# Reshaping a nanobody against a bacterial DUF2185 protein

The target is a bacterial DUF2185 domain-containing protein, possibly just one domain of it.

Target sequence: MKYPFSEQQNTACIVCRHFMEGKRPALFVSHDDDGWWQFLCGDDNFEEDARIISIFEAFTLDETIGKLADLPCGCCAERETKDSEWSAFRAEE

Starting nanobody: QVQLVESGGGLVQAGGSLRLSCAASGFEHPPDALAWYRQAPGKEREWVAAIQLADGKTKYADSVKGRFTISRDNAKNTVYLQMNSLKPEDTAVYYCYVADGQYYWGQGTQVTVSA

A model of the two together, with the target as the first chain:
């Protein structure tokens, strides 16, 4: 799958260490109002677990996040497993 | 070789301010972003703030929003953390961090906030 995000590949994003280390898939994604992306495993995601990597690095770890490339700012998506469909929704106010 | 060097730590009374610096060198290309982390005794290292070096967009942990400001000087490859309204809970070793194909950490600079 080609890199589908509109941001440059070296654009930074936030991930949890569990996803970055390859231990858990991305199961919760946020495209924040400020344009930042977050790709999280959705479990045990405390502030100390946050890490900064490029969106390209995140995409290389799990290409299925690329299906969310058109998720608007202010929206989130979640799924139960890596093989489940993403369910998108607007972030809480 | 890649180096991240923090400076600006010290002892300060609650309500005071400090400005941390992180100088980055040795990268073959400019890194994507720089983040500040901190580690208090007996706790895991936690993320504090990040800045995208290309466009200057910033992100903060909830515990520091409104008190800390991250900024950059791309000409010097240096990122700053202005820490205002410091609390004893901010006492920690502060580390700068870069992800750029590998993960790079600085040596850390101690910040101590007395009551």
């Amino acid at each position: 799958m080609k890199y589908p995000f509109s941001e440059q590949q070296n654009t930074a994003c936030i991930v949890c260490r569990h996803f970055m280390e390859g231990k858990r898939p991305a199961l919760f994604v946020s495209h924040d109002d400020d344009g930042w992306w977050q790709f999280l495993c959705g479990d045990d995601n405390f502030e100390e677990d946050a890490r900064i990597i490029s969106i390209f690095e995140a995409f290389t770890l799990d290409e299925t996040i690329g299906k969310l490339a058109d998720l608007p700012c202010g929206c989130c998506a979640e799924r139960e497993t890596k093989d489940s469909e993403w369910s998108a929704f607007r972030a809480e106010e | 070789q890649v180096q991240l060097v923090e400076s600006g730590g010290g002892l300060v009374q609650a309500g005071g301010s400090l400005r941390l610096s992180c100088a980055a060198s040795g990268f073959e290309h400019p890194p994507d972003a720089l983040a500040w982390y901190r580690q208090a005794p007996g706790k895991e290292r936690e993320w504090v703030a990040a800045i995208q070096l290309a466009d200057g967009k910033t992100k903060y942990a909830d515990s520091v929003k409104g008190r800390f400001t991250i900024s950059r000087d791309n000409a010097k490859n240096t990122v700053y953390l202005q820490m205002n309204s410091l609390k004893p809970e901010d006492t920690a070793v502060y580390y700068c961090y870069v992800a750029d194909g590998q993960y790079y950490w600085g040596q850390g600079t101690q910040v101590t906030v007395s009551a």

The target's site includes strand residues A12, I14, W36 and I52, loop residues N10 and D34, and helical M20 and E57. Numbering is sequential along each chain, without an antibody scheme. All structures and binding effects here are computed, not measured. Each variant is built on, and compared with, the best design so far, called the parent.

## K59→Q + Y97→G

Q: Binder K59 lies against target I14 and W36 and salt-bridges target D32 and D34, while Y97 grazes target I52. Does K59→Q + Y97→G improve the binder?

A: It appears not; predicted binding worsens, and no reliable pose emerges. Losing either the charge or the ring could be responsible.

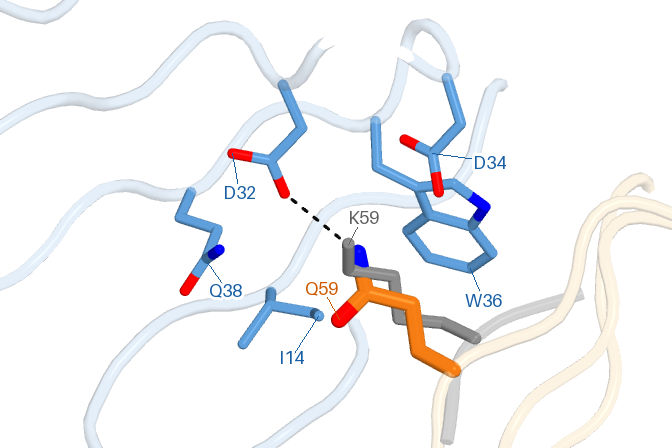
K59→Q (old side chain gray, new orange) near target I14, D32, D34 and W36 (blue). In every panel, a dashed line is a polar contact in that particular model; only those that persist from model to model count as bonds in the text.

## T58→A + D100→N

Q: In CDR2, T58 hydrogen-bonds through its backbone to target W36; D100 in CDR3 has no lasting contact. What consequence does T58→A + D100→N have?

A: Predicted binding strengthens, and this becomes the parent. Neither new residue makes much contact, but binder W47 and A61 now reach target I52 and E47, suggesting an indirect effect.

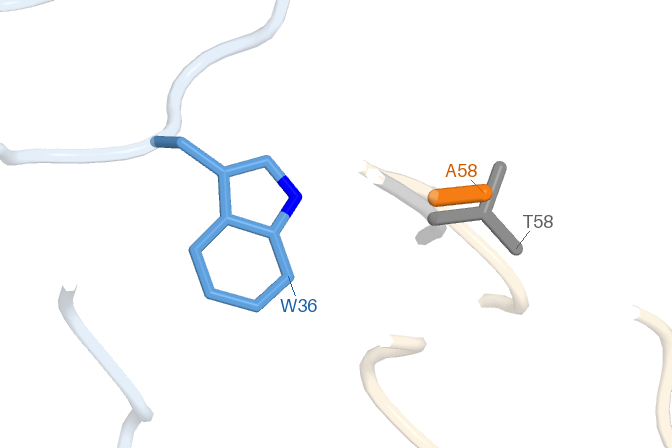
T58→A beside target W36.

## Q52→N

Q: Binder Q52 hydrogen-bonds to target A12's backbone and touches A12 and W36. Might Q52→N be expected to bind more poorly?

A: No; binding should be similar, so the parent stays. The shorter amide loses the hydrogen bond but touches target T11, A12 and W36, perhaps compensating.

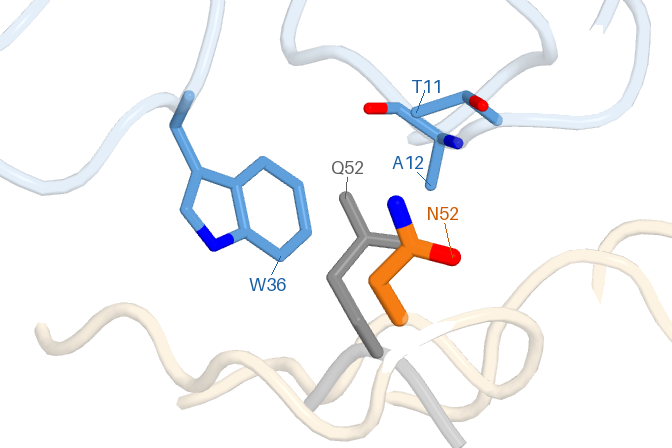
Q52→N near target T11, A12 and W36.

## D32→S + K57→Y

Q: Binder D32 hydrogen-bonds to target N10, and K57 skims target D34 and W36. Does D32→S + K57→Y tighten or loosen the modelled complex?

A: Neither, and the parent stands. S32 bonds to N10's backbone and Y57's backbone bonds to W36, so neither original charge seems essential.

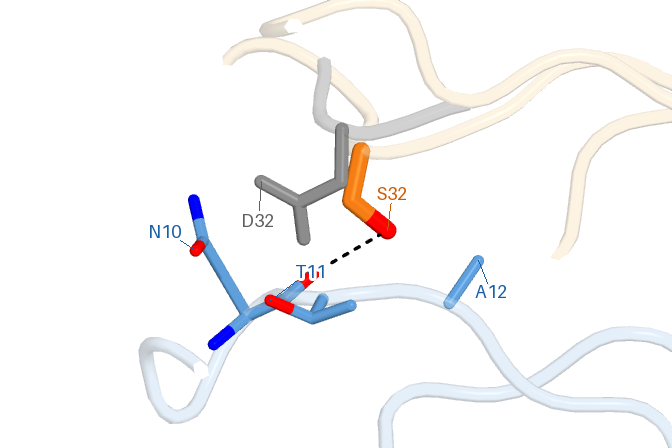
D32→S near target N10, T11 and A12.

## A50→E + I51→L

Q: Binder A50 nestles against target W36 and I52, with I51 just reaching W36. May I ask whether A50→E + I51→L is bad news?

A: Yes, predicted binding weakens, with no dependable pose. Glutamate probably suits this hydrophobic spot poorly, but leucine may also be responsible.

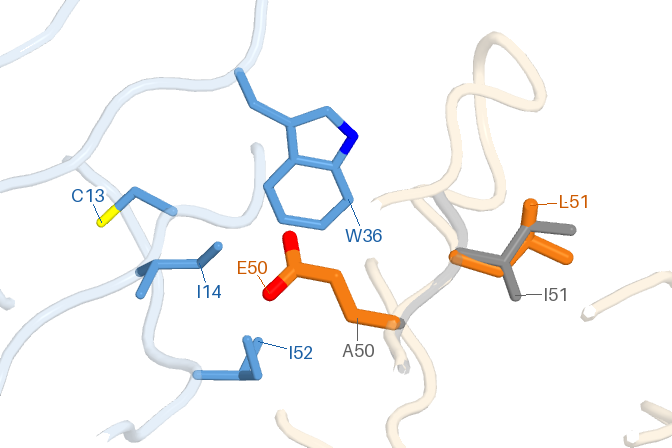
A50→E + I51→L laid onto the parent's pose, near target I14, W36 and I52.

## D32→S + Y103→G

Q: Binder D32 bonds to target N10, and Y103 in CDR3 rests on target M20. Is the binder improved by D32→S + Y103→G?

A: It appears not; the prediction hardly moves, and the parent remains. S32 again finds N10's backbone, while G103 makes no lasting contact. The ring seems dispensable in this parent.

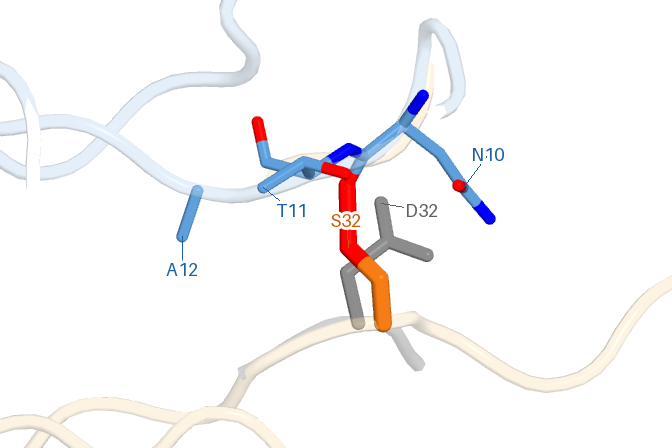
D32→S beside target N10, T11 and A12.

## K57→A

Q: Binder K57 only brushes target D34 and W36. What does K57→A do to binding?

A: Predicted binding is essentially unchanged, so lysine stays. A57 bonds to W36 through its backbone, which needs no long side chain.

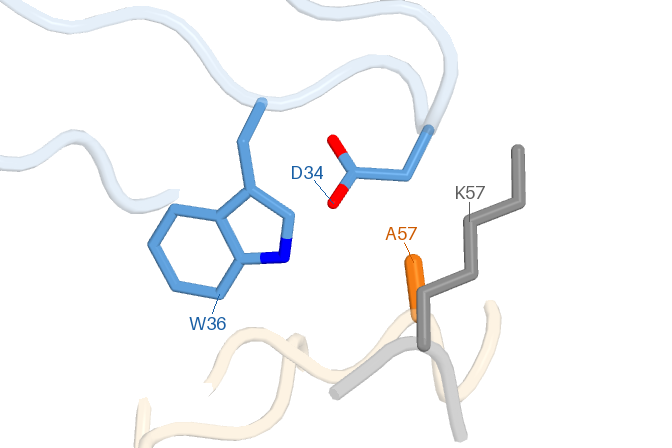
K57→A near target D34 and W36.

## K57→N

Q: Starting from the same glancing contacts, might K57→N be expected to bind more poorly?

A: No; it should bind better, and it becomes the parent. N57 hydrogen-bonds to the backbone of target D34, a plausible source of the gain.

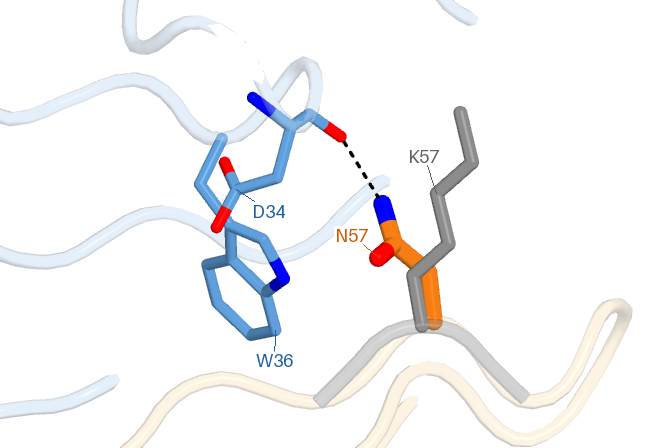
K57→N near target D34 and W36.

## N57→D + K59→R

Q: Binder N57 bonds to target D34's backbone, and K59 pairs with target D32 and D34. Does N57→D + K59→R tighten or loosen the modelled complex?

A: It loosens it greatly, leaving no trustworthy pose. Aspartate may repel target D34, or bulkier arginine may fit poorly beside target I14 and W36.

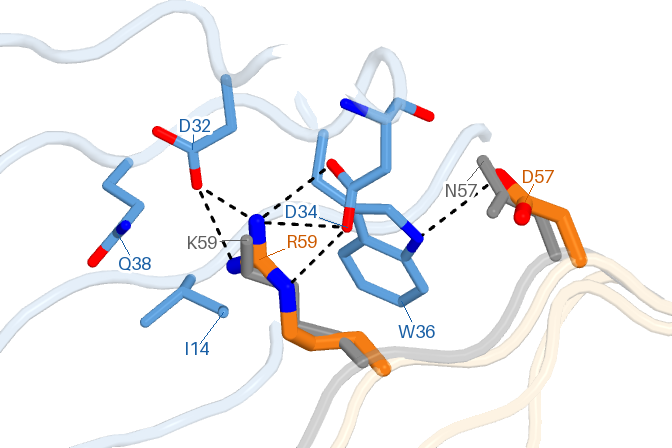
N57→D + K59→R near target I14, D32, D34 and W36.

## Q52→K

Q: Binder Q52 contacts target W36 and bonds to A12's backbone. Would Q52→K be bad news?

A: No, predicted binding is far stronger, making this the parent. K52 keeps both interactions, and CDR1 rearranges: binder D32 moves from target N10 to T11 and A12, while P30's backbone bonds to N10. Lysine's reach and charge may favor this arrangement.

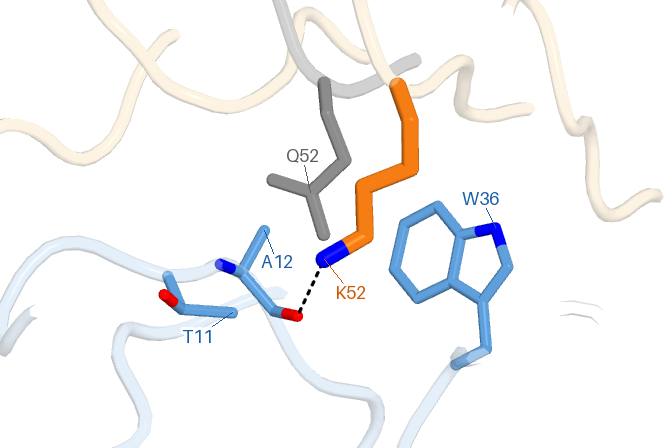
Q52→K near target T11, A12 and W36.

## Y97→L

Q: Binder Y97 now leans on target I52 and hydrogen-bonds to its backbone. Does Y97→L improve the binder?

A: It appears not; predicted binding falls sharply. Leucine lacks the hydroxyl and scarcely reaches I52, and bonds to target N10 and R51 vanish. Tyrosine probably steadies the wider interface.

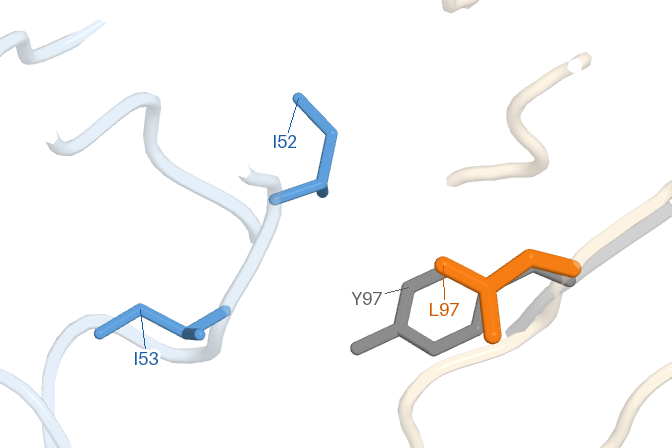
Y97→L near target I52 and I53.

## I51→L

Q: Binder I51 makes only faint contact with target W36. What follows from I51→L alone?

A: Predicted binding becomes much weaker. L51's contact is equally faint, so it does not explain the drop. Bonds to target N10 disappear and binder E46 nears the like-charged target E48, suggesting that isoleucine's shape supports the pose indirectly.

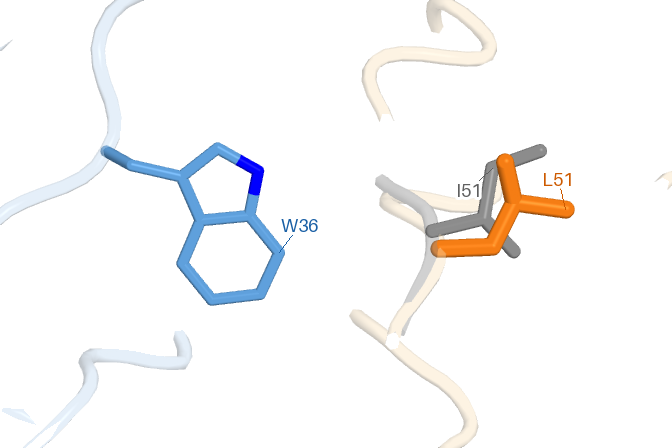
I51→L beside target W36.

## K52→Y

Q: Binder K52 lies along target W36 and bonds to A12's backbone. Might K52→Y be expected to bind more poorly?

A: Yes, far poorer binding is expected, with no credible pose. A rigid ring may not fit where lysine and the amides do.

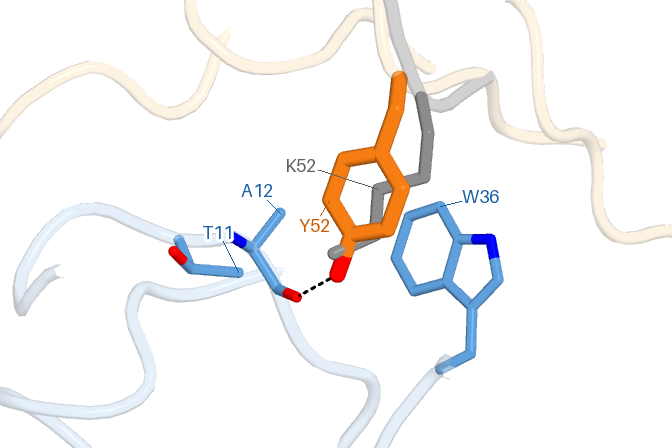
K52→Y near target T11, A12 and W36.

## A33→Q + Y103→H

Q: Binder A33 grazes target A12 and W36; Y103 now touches target M20 and I53 and bonds to E57. Does A33→Q + Y103→H tighten or loosen the modelled complex?

A: It loosens it severely, and no convincing pose forms. Glutamine may crowd W36, or histidine may miss tyrosine's contacts.

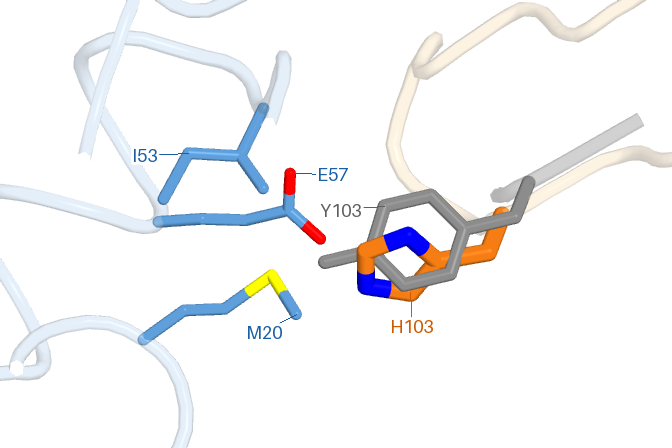
Y103→H near target M20, I53 and E57.

## Y97→I

Q: Given binder Y97's packing and hydrogen bond at target I52, may I ask whether Y97→I is bad news?

A: Yes, predicted binding is far weaker and the pose uncertain. As with leucine, hydrophobicity alone apparently cannot replace tyrosine's length and hydroxyl.

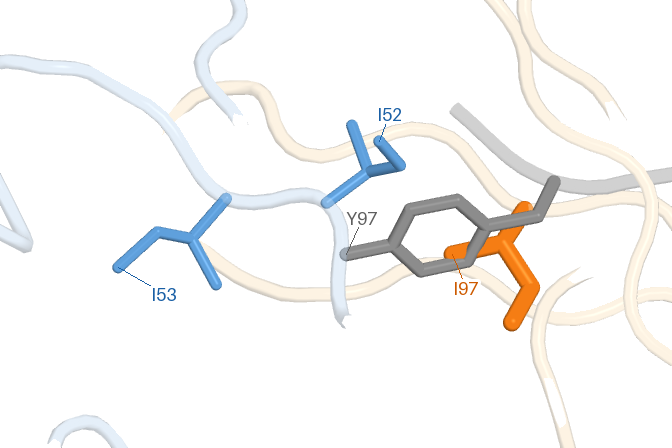
Y97→I near target I52 and I53.

## N57→A + N100→D

Q: Binder N57 bonds to the backbone of target D34 and to W36, and N100 bonds to target N10. Is the binder improved by N57→A + N100→D?

A: It appears so in the model, and this becomes the parent. A57 loses the D34 bond but still touches D34 and bonds to W36. D100 holds N10, and binder A33 settles against W36. The contacts do not show which change helps.

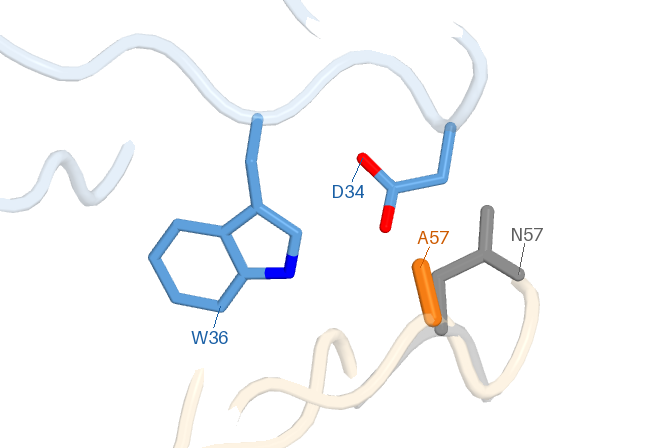
N57→A near target D34 and W36.

## A35→G + Y103→A

Q: Binder A35 skims target I52, and Y103 hydrogen-bonds to target E57. What consequence does A35→G + Y103→A have?

A: Predicted binding weakens. Neither replacement holds a contact, and binder D100 releases target N10. Tyrosine may matter more than it did earlier, or glycine may loosen CDR1.

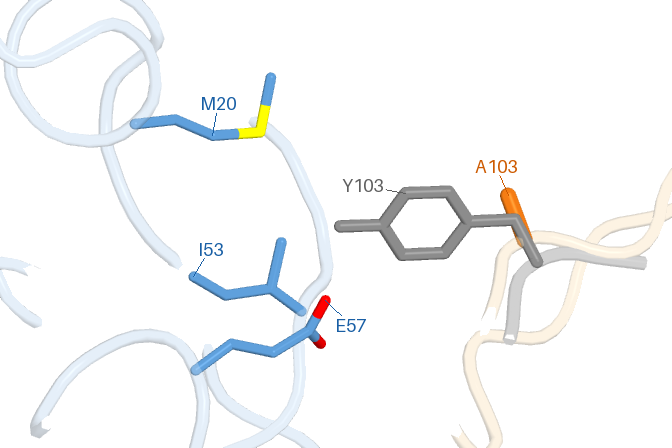
Y103→A near target M20, I53 and E57.

## What this target wants from a binder

The best design is the N57→A + N100→D variant, with a confidently modelled interface and far stronger predicted binding than the start. Since position 100 returns to aspartate, its net changes are Q52→K + K57→A + T58→A.

Final nanobody: QVQLVESGGGLVQAGGSLRLSCAASGFEHPPDALAWYRQAPGKEREWVAAIKLADGAAKYADSVKGRFTISRDNAKNTVYLQMNSLKPEDTAVYYCYVADGQYYWGQGTQVTVSA

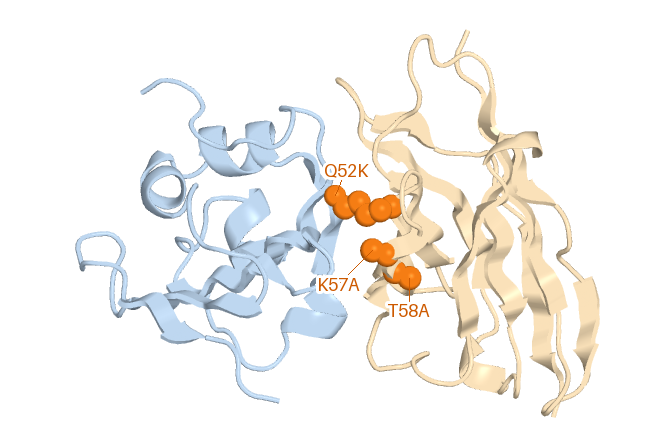
The final complex, with the target pale blue, the binder pale orange and side chains differing from the start as orange spheres.

The predictions most clearly favor three binder residues: lysine at 52, bonding to target A12's backbone beside W36; tyrosine at 97, bonding to target I52's backbone; and isoleucine at 51, probably as structural support.

With less isolated evidence, they favor K59 against the target's acidic D32 and D34, alanines at 33 and 50 against target W36, and Y103 reaching target E57. Framework Y37 and W47 add contacts along the target's A50–I52 strand. Binder position 57 accepts several side chains, and 100 takes aspartate or asparagine.

The changes to avoid are tyrosine at 52, aliphatic residues at 97 and leucine at 51. Acidic residues at 50 or 57, and replacements for K59, are also suspect, though they appear only in paired changes.